Designing a minibinder against a Blastopirellula sigma-E factor

The target is a probable RNA polymerase sigma-E factor from Blastopirellula, possibly a single domain of it. Its binding site is almost entirely helical and mixes nonpolar patches with charged side chains.

Target sequence: MPDPTEAQNEQFVARMTAAQPGLFAFVLTLAPHAADARDILSETNLALWKKRSEYDSTLDFWPWACRFARLQVLAFRKRQQRDRLVLTDEVVSLVAARSETAARAGHDSLGALESCLGELEESRVHILRRRYTDGLSVAQIADEFEKTAGSVADLLYRLRLRLASCIERKLATEARP

Starting binder, 63 residues in three helices: MEERIRRAVERFIEDVREDDGDSDSDAIERLARSFLLALLYRFGDVSPEAVARYWSLMPSRLR

Here is the predicted structure of the unmutated complex.
């Protein structure tokens, strides 16, 4: 068994990793050059890591992490010293709140999907990858796995149904009033 | 990278269409986007930037 601190760090890294696409989307709406957004996200990740002991794991990670990202966006804007900026820090904060809400749906969906994929055996995930990301036909997959095309089609169909059901369930349980 | 996501979505939609031609196209598209983003991200095939752009900019015209 890993010691409690090691387990807490591993759990925190998992939360940070799951948040990266949403945090990038959030930062990009406030700093639209991709290179700048990547730099801001990198600084955000460092700040999250440094303050990880302050994170209450019973509370939602997303708004906590967005607070750090927002601070890094403001620090970036200050460093740029842009005389032509028309937005005050107060306006940037309002836009940030709206951007956080907009990015939330994608963040929640990705988290649910990763969880659902994690419930599948690796052989099942591999077949999904071959079909959808590698672009193999059902016949090619059937040859690769020494199965009939009908058997592979059935398996893919059942996997799609299982994932759809799992995703719906996970998203419904995450939306607590 | 966005083209890879688009092609994967199209393959998923074609498979579902063969299963049931009367399926709700908005529901199918939501499932396809969600599923394929997770799958691509799990294997490190897309960056966080690509996932973010796909989610925030995905038009209904991916149908």
């Amino acid at each position: 068994m890993p010691d409690p601190t090691e387990a807490q760090n591993e759990q925190f890294v998992a939360r940070m990793t799951a948040a990266q696409p949403g945090l990038f989307a959030f930062v990009l709406t406030l700093a639209p050059h991709a290179a700048d957004a990547r730099d801001i996200l990198s600084e955000t990740n460092l700040a999250l890591w440094k303050k990880r002991s302050e994170y209450d794991s019973t509370l939602d990670f997303w708004p906590w992490a967005c607070r750090f990202a927002r601070l890094q966006v403001l620090a970036f804007r200050k460093r740029q010293q842009r005389d032509r900026l028309v937005l005050t820090d107060e306006v940037v904060s309002l836009v940030a709140a709206r951007s956080e809400t907009a990015a939330r749906a994608g963040h929640d969906s990705l988290g649910a999907l990763e969880s659902c994929l994690g419930e599948l055996e690796e052989s099942r995930v591999h077949i999904l990858r071959r079909r959808y990301t590698d672009g193999l036909s059902v016949a090619q997959i059937a040859d690769e796995f020494e199965k009939t095309a009908g058997s592979v089609a059935d398996l893919l169909y059942r996997l799609r149904l299982r994932l759809a059901s799992c995703i719906e369930r996970k998203l419904a349980t995450e939306a607590r009033p | 990278m966005e083209e890879r996501i688009r092609r994967a979505v199209e393959r998923f939609i074609e498979d579902v269409r063969e299963d049931d031609g009367d399926s709700d196209s908005d529901a199918i598209e939501r499932l396809a986007r969600s599923f394929l983003l997770a799958l691509l991200y799990r294997f490190g095939d897309v960056s966080p930037e690509a996932v973010a752009r796909y989610w925030s900019l995905m038009p209904s015209r991916l149908r």

All structures and outcomes here are computed predictions, not laboratory measurements. Each trial applies one or more swaps to the working design, the best binder so far.

1. Q: How does the Y41W, A52I variant compare with the working design? A: Its predicted affinity is lower. Binder Y41 hydrogen-bonds to the backbone of target T17 and rests against P21 and L110, while binder A52 meets target F24 and A25. The variant cannot be placed reliably. Losing the hydroxyl or adding bulk could each be responsible.

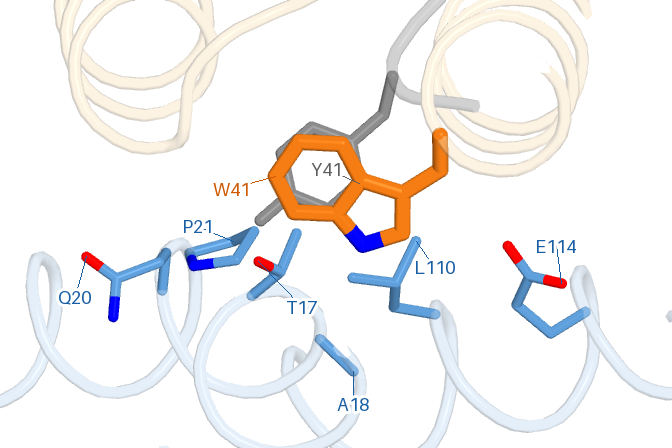
Y41W near target T17, P21 and L110, with the old side chain gray, the new one orange and target residues blue. In every panel, a dashed line is a polar contact in that particular model; the text counts only contacts that most of the models share.

2. Q: Is V51D favourable or unfavourable for binding? A: Unfavourable, as modelled. Binder V51, in helix 3, touches target P21, and with aspartate no dependable binding arrangement emerges. Burying a charge against a nonpolar ring is probably costly.

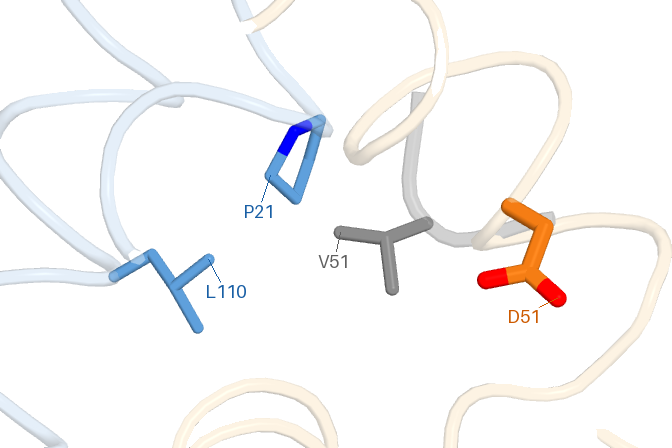
V51D, overlaid on the earlier pose, beside target P21 and L110.

3. Q: Would the D15W, L36W, L40N variant bind less well? A: Yes, it is predicted to. Binder D15, in helix 1, forms salt bridges with target R131 and R160 and a hydrogen bond with Y132. In helix 2, binder L36 and L40 touch target Y132 and T133 respectively. Tryptophan cannot replace those salt bridges, but the new contacts are uncertain and no swap is isolated.

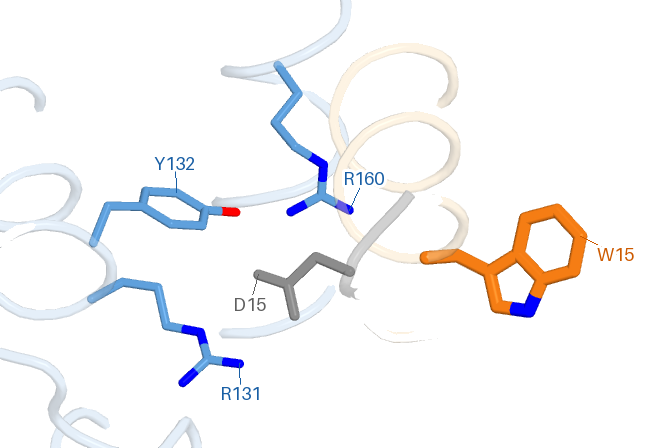
D15W, overlaid on the earlier pose, with target R131, Y132 and R160.

4. Q: What is the expected effect of E49L? A: It is expected to diminish binding. Binder E49, in helix 3, lies against target F24 and pairs with R38. The variant's position is unresolved, but leucine has no charge to offer the arginine, a likely reason for the loss.

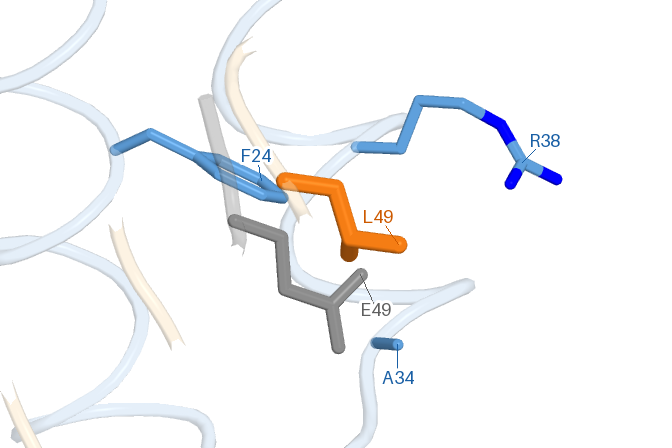
E49L with target F24, A34 and R38.

5. Q: Do R11I, R42E and F43N together help or harm binding? A: They harm predicted binding. Binder R11 hydrogen-bonds to the target backbone at R131 and Y132, binder R42 pairs with target E114 and E122, and binder F43 covers target V125 and R129. No trustworthy complex results. Lost hydrogen bonds, repulsion between glutamates and the missing ring could all contribute.

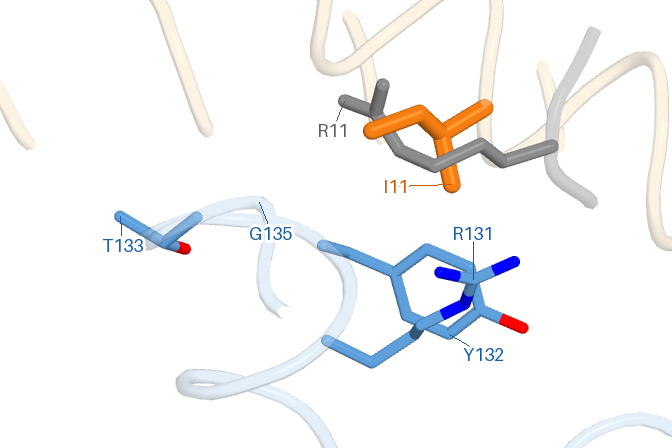
R11I with target R131, Y132, T133 and G135.

6. Q: Is the A8G variant going to bind worse? A: No, it is predicted to bind far better, and it becomes the working design. Binder position 8, in helix 1, only grazes target Y132 as either alanine or glycine. The contacts do not explain the gain from removing this methyl group.

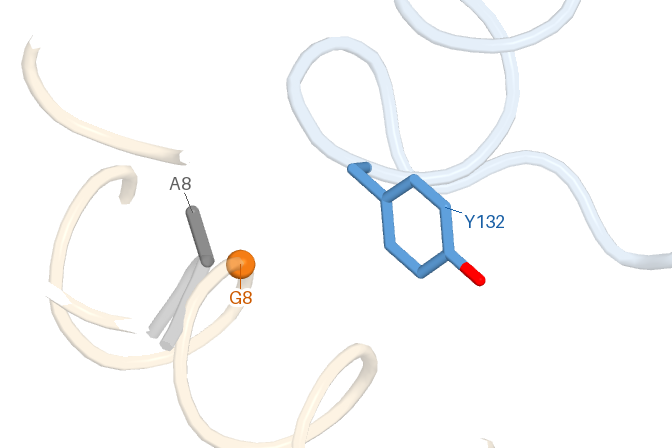
A8G beside target Y132.

7. Q: How does the D15Y variant compare with the working design? A: It falls far short in predicted affinity. Binder D15 engages target R131, R160 and Y132, whereas the tyrosine variant has no reliable placement. This single swap suggests that the two arginines favour a compact acid over a large neutral ring.

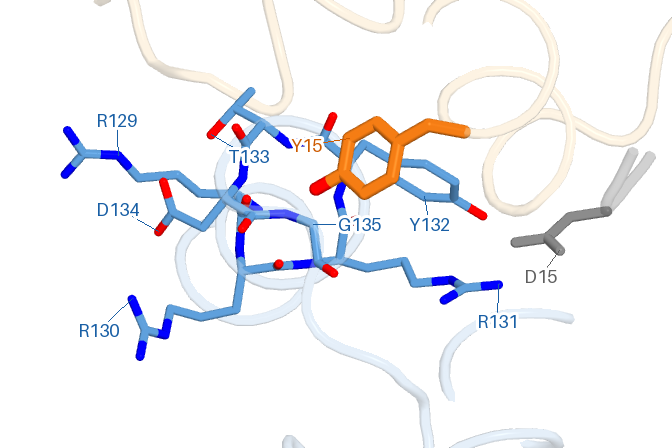
D15Y, overlaid on the earlier pose, with target R129 through G135.

8. Q: Is R42E with F43Q favourable or unfavourable? A: Strongly unfavourable for computed binding. Binder R42 pairs with target E114 and leans on L117, while binder F43 contacts target V125, H126 and R129. The new geometry is uncertain. Charge reversal near the target glutamate, an amide in place of the ring, or both may be to blame.

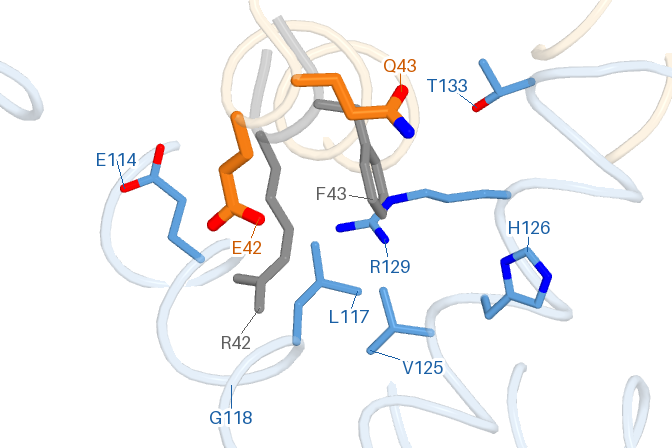
R42E and F43Q with target E114, L117, V125, H126 and R129.

9. Q: Would the F12M, L40E, Y41A variant bind less well? A: Yes, far less well in the prediction. Binder F12 sits against target Y132 and R160, binder L40 against target T133, and binder Y41 against target T17, P21 and L110. The variant finds no convincing fit, plausibly because it sheds two aromatic rings and charges a nonpolar position.

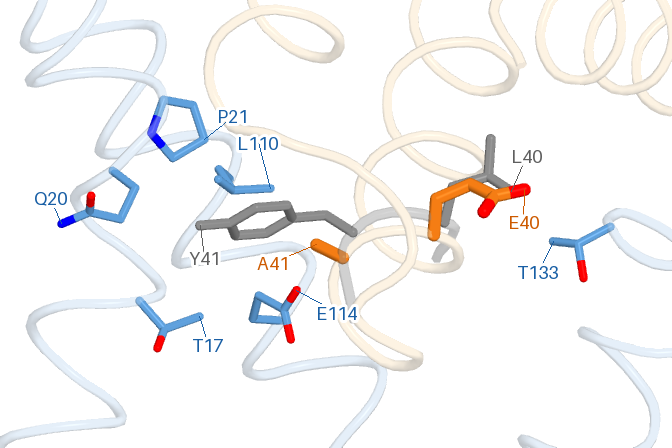
Y41A and L40E, overlaid on the earlier pose, with target T17, P21, L110 and T133.

10. Q: What is the expected effect of F12Y with V16E? A: The pair is expected to enhance binding, and both swaps are kept. Binder Y12 retains the ring's contacts with target Y132 and R160. One helical turn along, binder V16 hardly reaches target R160, but the new glutamate lies against it and forms a salt bridge. Binder D15 trades its packing against that arginine for a backbone hydrogen bond. The added charge pair may help, though neither swap is tested alone.

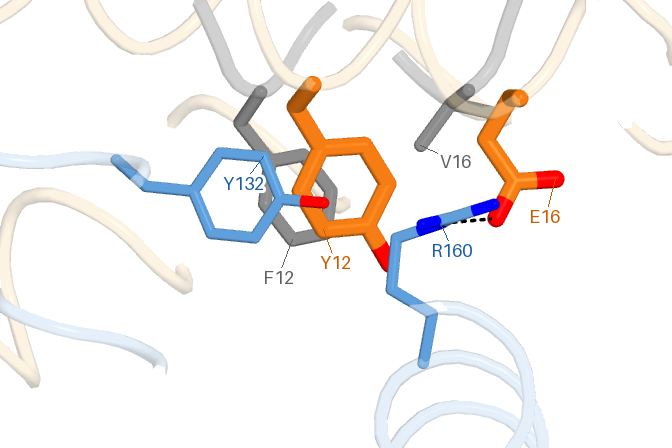
F12Y and V16E with target Y132 and R160.

11. Q: Do E16V, P48A and V51W together help or harm? A: They greatly help predicted binding, and all enter the working design. In helix 3, binder A48 keeps proline's contacts with target Q20 and P21 and adds F24. Binder W51 reaches beyond target P21 to G106 and L110. Broader nonpolar contact may explain the gain, but the credit is shared. It comes despite the loss of the salt bridges from binder E16 to target R160 and binder R42 to target E114, and of the hydrogen bond from binder Y41 to target T17.

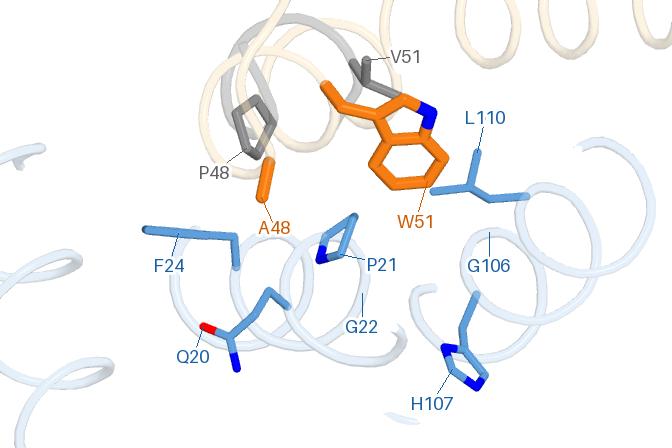
V51W and P48A with target Q20, P21, F24, G106 and L110.

12. Q: How does the E49I variant compare with the working design? A: Its modelled affinity is far lower. Binder E49 contacts target F24 and forms a salt bridge with R38, whereas isoleucine touches target L28 instead. The binder shifts, gaining some contacts but losing those of its L31 with target A164 and its Y41 with target L110. Together with E49L, this suggests that the glutamate helps hold helix 3 in position.

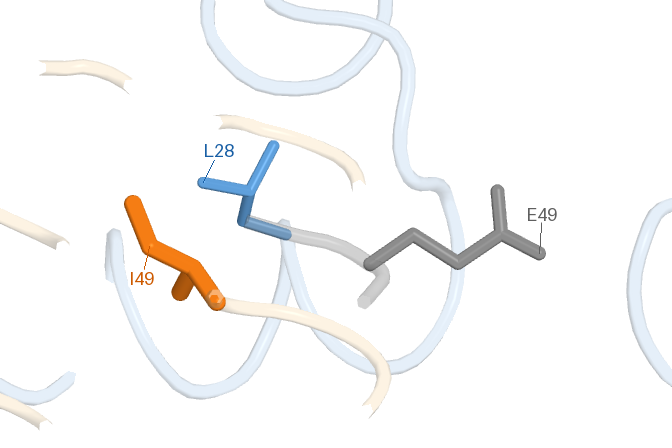
E49I near target L28, with the old binder overlaid on the new pose.

13. Q: Is the combination V16F, F43E, A48P favourable or unfavourable? A: Strongly unfavourable, by prediction. Beforehand, binder V16 skims target R160, binder F43 covers target V125 and R129, and binder A48 meets target Q20, P21 and F24. The new contacts cannot be established. Earlier working designs accommodate proline at 48, so the other swaps are likelier suspects, though none is isolated.

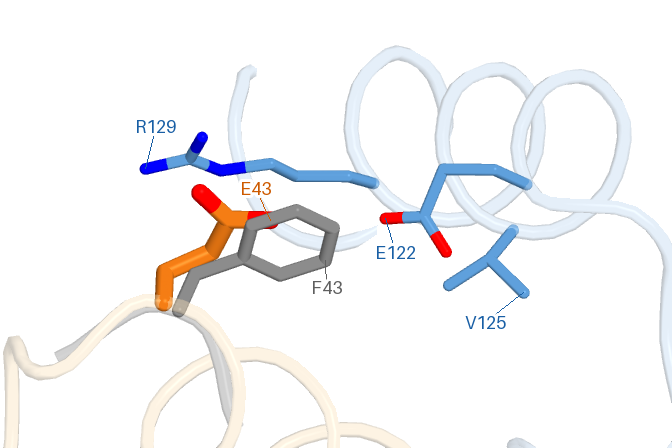
F43E, overlaid on the earlier pose, with target E122, V125 and R129.

14. Q: Would the D15G, F43L, S56T variant bind less well? A: Yes, computed binding is far weaker, with no well-defined complex. Glycine removes the binder's acid facing target R131 and R160, and leucine offers less surface to target V125 and R129. Binder S56 only brushes target A25, so the first two swaps probably matter more.

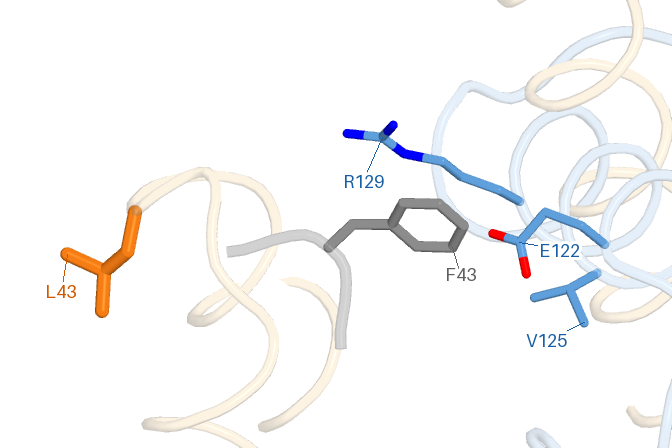
F43L, overlaid on the earlier pose, with target E122, V125 and R129.

15. Q: What is the expected effect of Y41H, F43E and W51D? A: They are expected to diminish binding sharply. Binder Y41 and W51 share target P21 and L110, and binder F43 lies on target V125 and R129. The variant's placement is doubtful, perhaps because smaller polar or charged groups cover these largely nonpolar surfaces poorly.

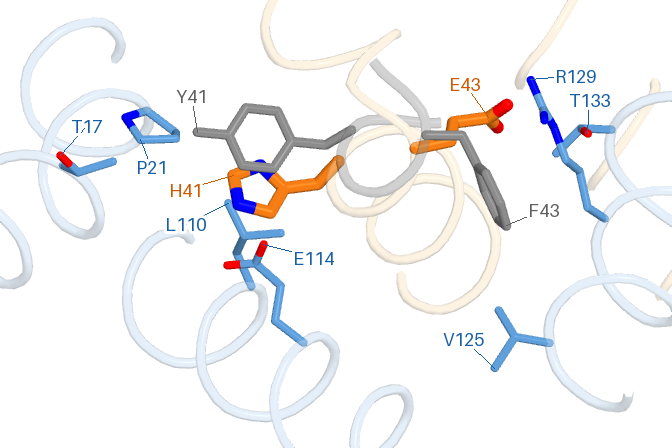
Y41H and F43E, overlaid on the earlier pose, with target P21, L110, V125 and R129.

16. Q: Do L40E and F43M help or harm? A: They greatly harm modelled binding. Binder E40 keeps leucine's contact with target T133 and adds a hydrogen bond, while binder M43 retains target R129 but loses V125. Binder R4 also loses its hydrogen bond to the target T133 backbone and its salt bridge with D134, and binder L36 parts from target T133. The new hydrogen bond apparently cannot offset these losses.

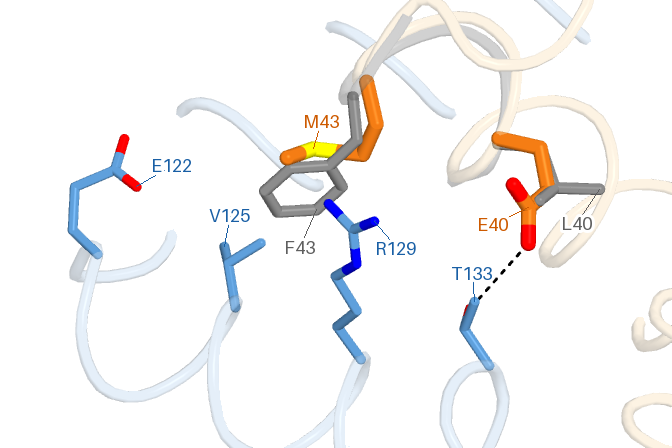
F43M and L40E with target E122, V125, R129 and T133.

17. Q: Is the F35I, E49K, R53P variant going to bind worse? A: Yes, far worse in the prediction, which yields no credible arrangement. Binder F35, in helix 2, nestles among target L113, L128, Y132 and L163, a pocket isoleucine may underfill. Lysine puts a positive charge where binder E49 pairs with target R38. Binder R53 scarcely meets target L28 and A34, but proline could disrupt helix 3. Any of these may contribute.

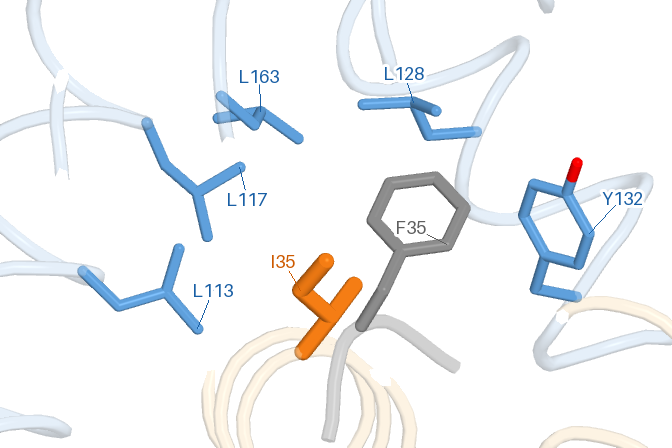
F35I with target L113, L117, L128, Y132 and L163.

18. Q: How does the F35I, W51K variant compare with the working design? A: It falls far short in predicted affinity. Binder I35 keeps target L163 and picks up I167, but loses L113, L128 and Y132. Binder K51 makes no lasting contact, where tryptophan spans target P21, G106 and L110. Both nonpolar patches lose cover, so both swaps probably contribute.

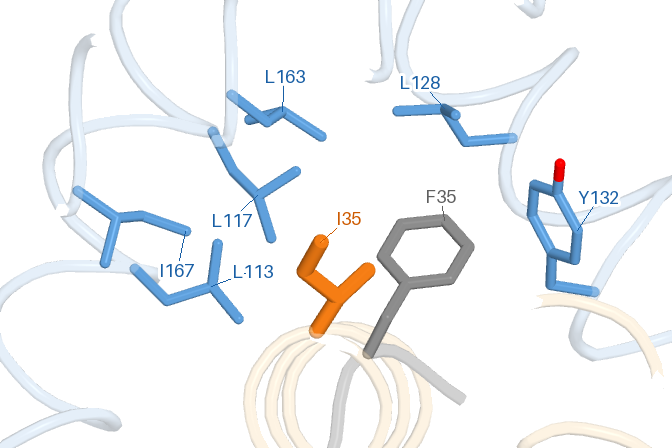
F35I with target L113, L128, Y132, L163 and I167.

The best design overall comes from trial 11. It carries A8G, F12Y, P48A and V51W, with position 16 back to valine. It is predicted to bind far better than the start, and its interface is modelled with confidence.

Final sequence: MEERIRRGVERYIEDVREDDGDSDSDAIERLARSFLLALLYRFGDVSAEAWARYWSLMPSRLR

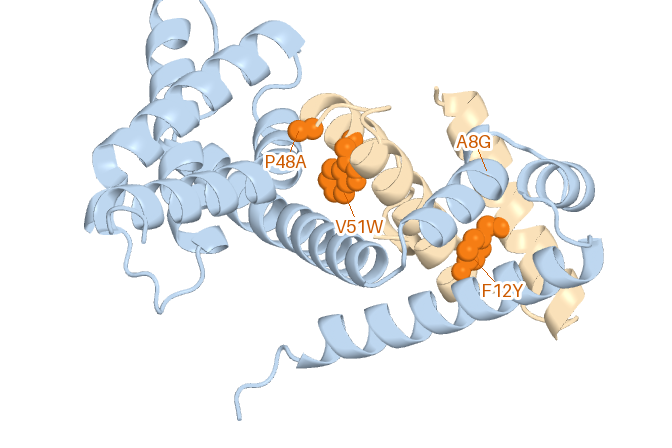
The final complex, with the target pale blue, the binder pale orange and side chains that differ from the start as orange spheres.

The predictions favour a binder that covers the target's nonpolar patches with aromatic rings and meets its arginines with acids. Single swaps support keeping acids at binder D15, facing target R131 and R160, and binder E49, facing target R38. They also favour glycine at binder position 8, for reasons the contacts leave open.

The evidence for the rings comes from combined swaps and is less specific. It favours binder F35 in the leucine-rich pocket, binder F43 over target V125 and R129, binder Y41 and W51 against target P21 and L110, and binder Y12 beside target Y132 and R160. A small alanine at binder position 48 fits alongside the tryptophan. The predictions argue against removing the acids at binder positions 15 and 49 or putting a charge at 51, and more tentatively against acids at 40 and 42 or giving up the rings at 35, 41 and 43.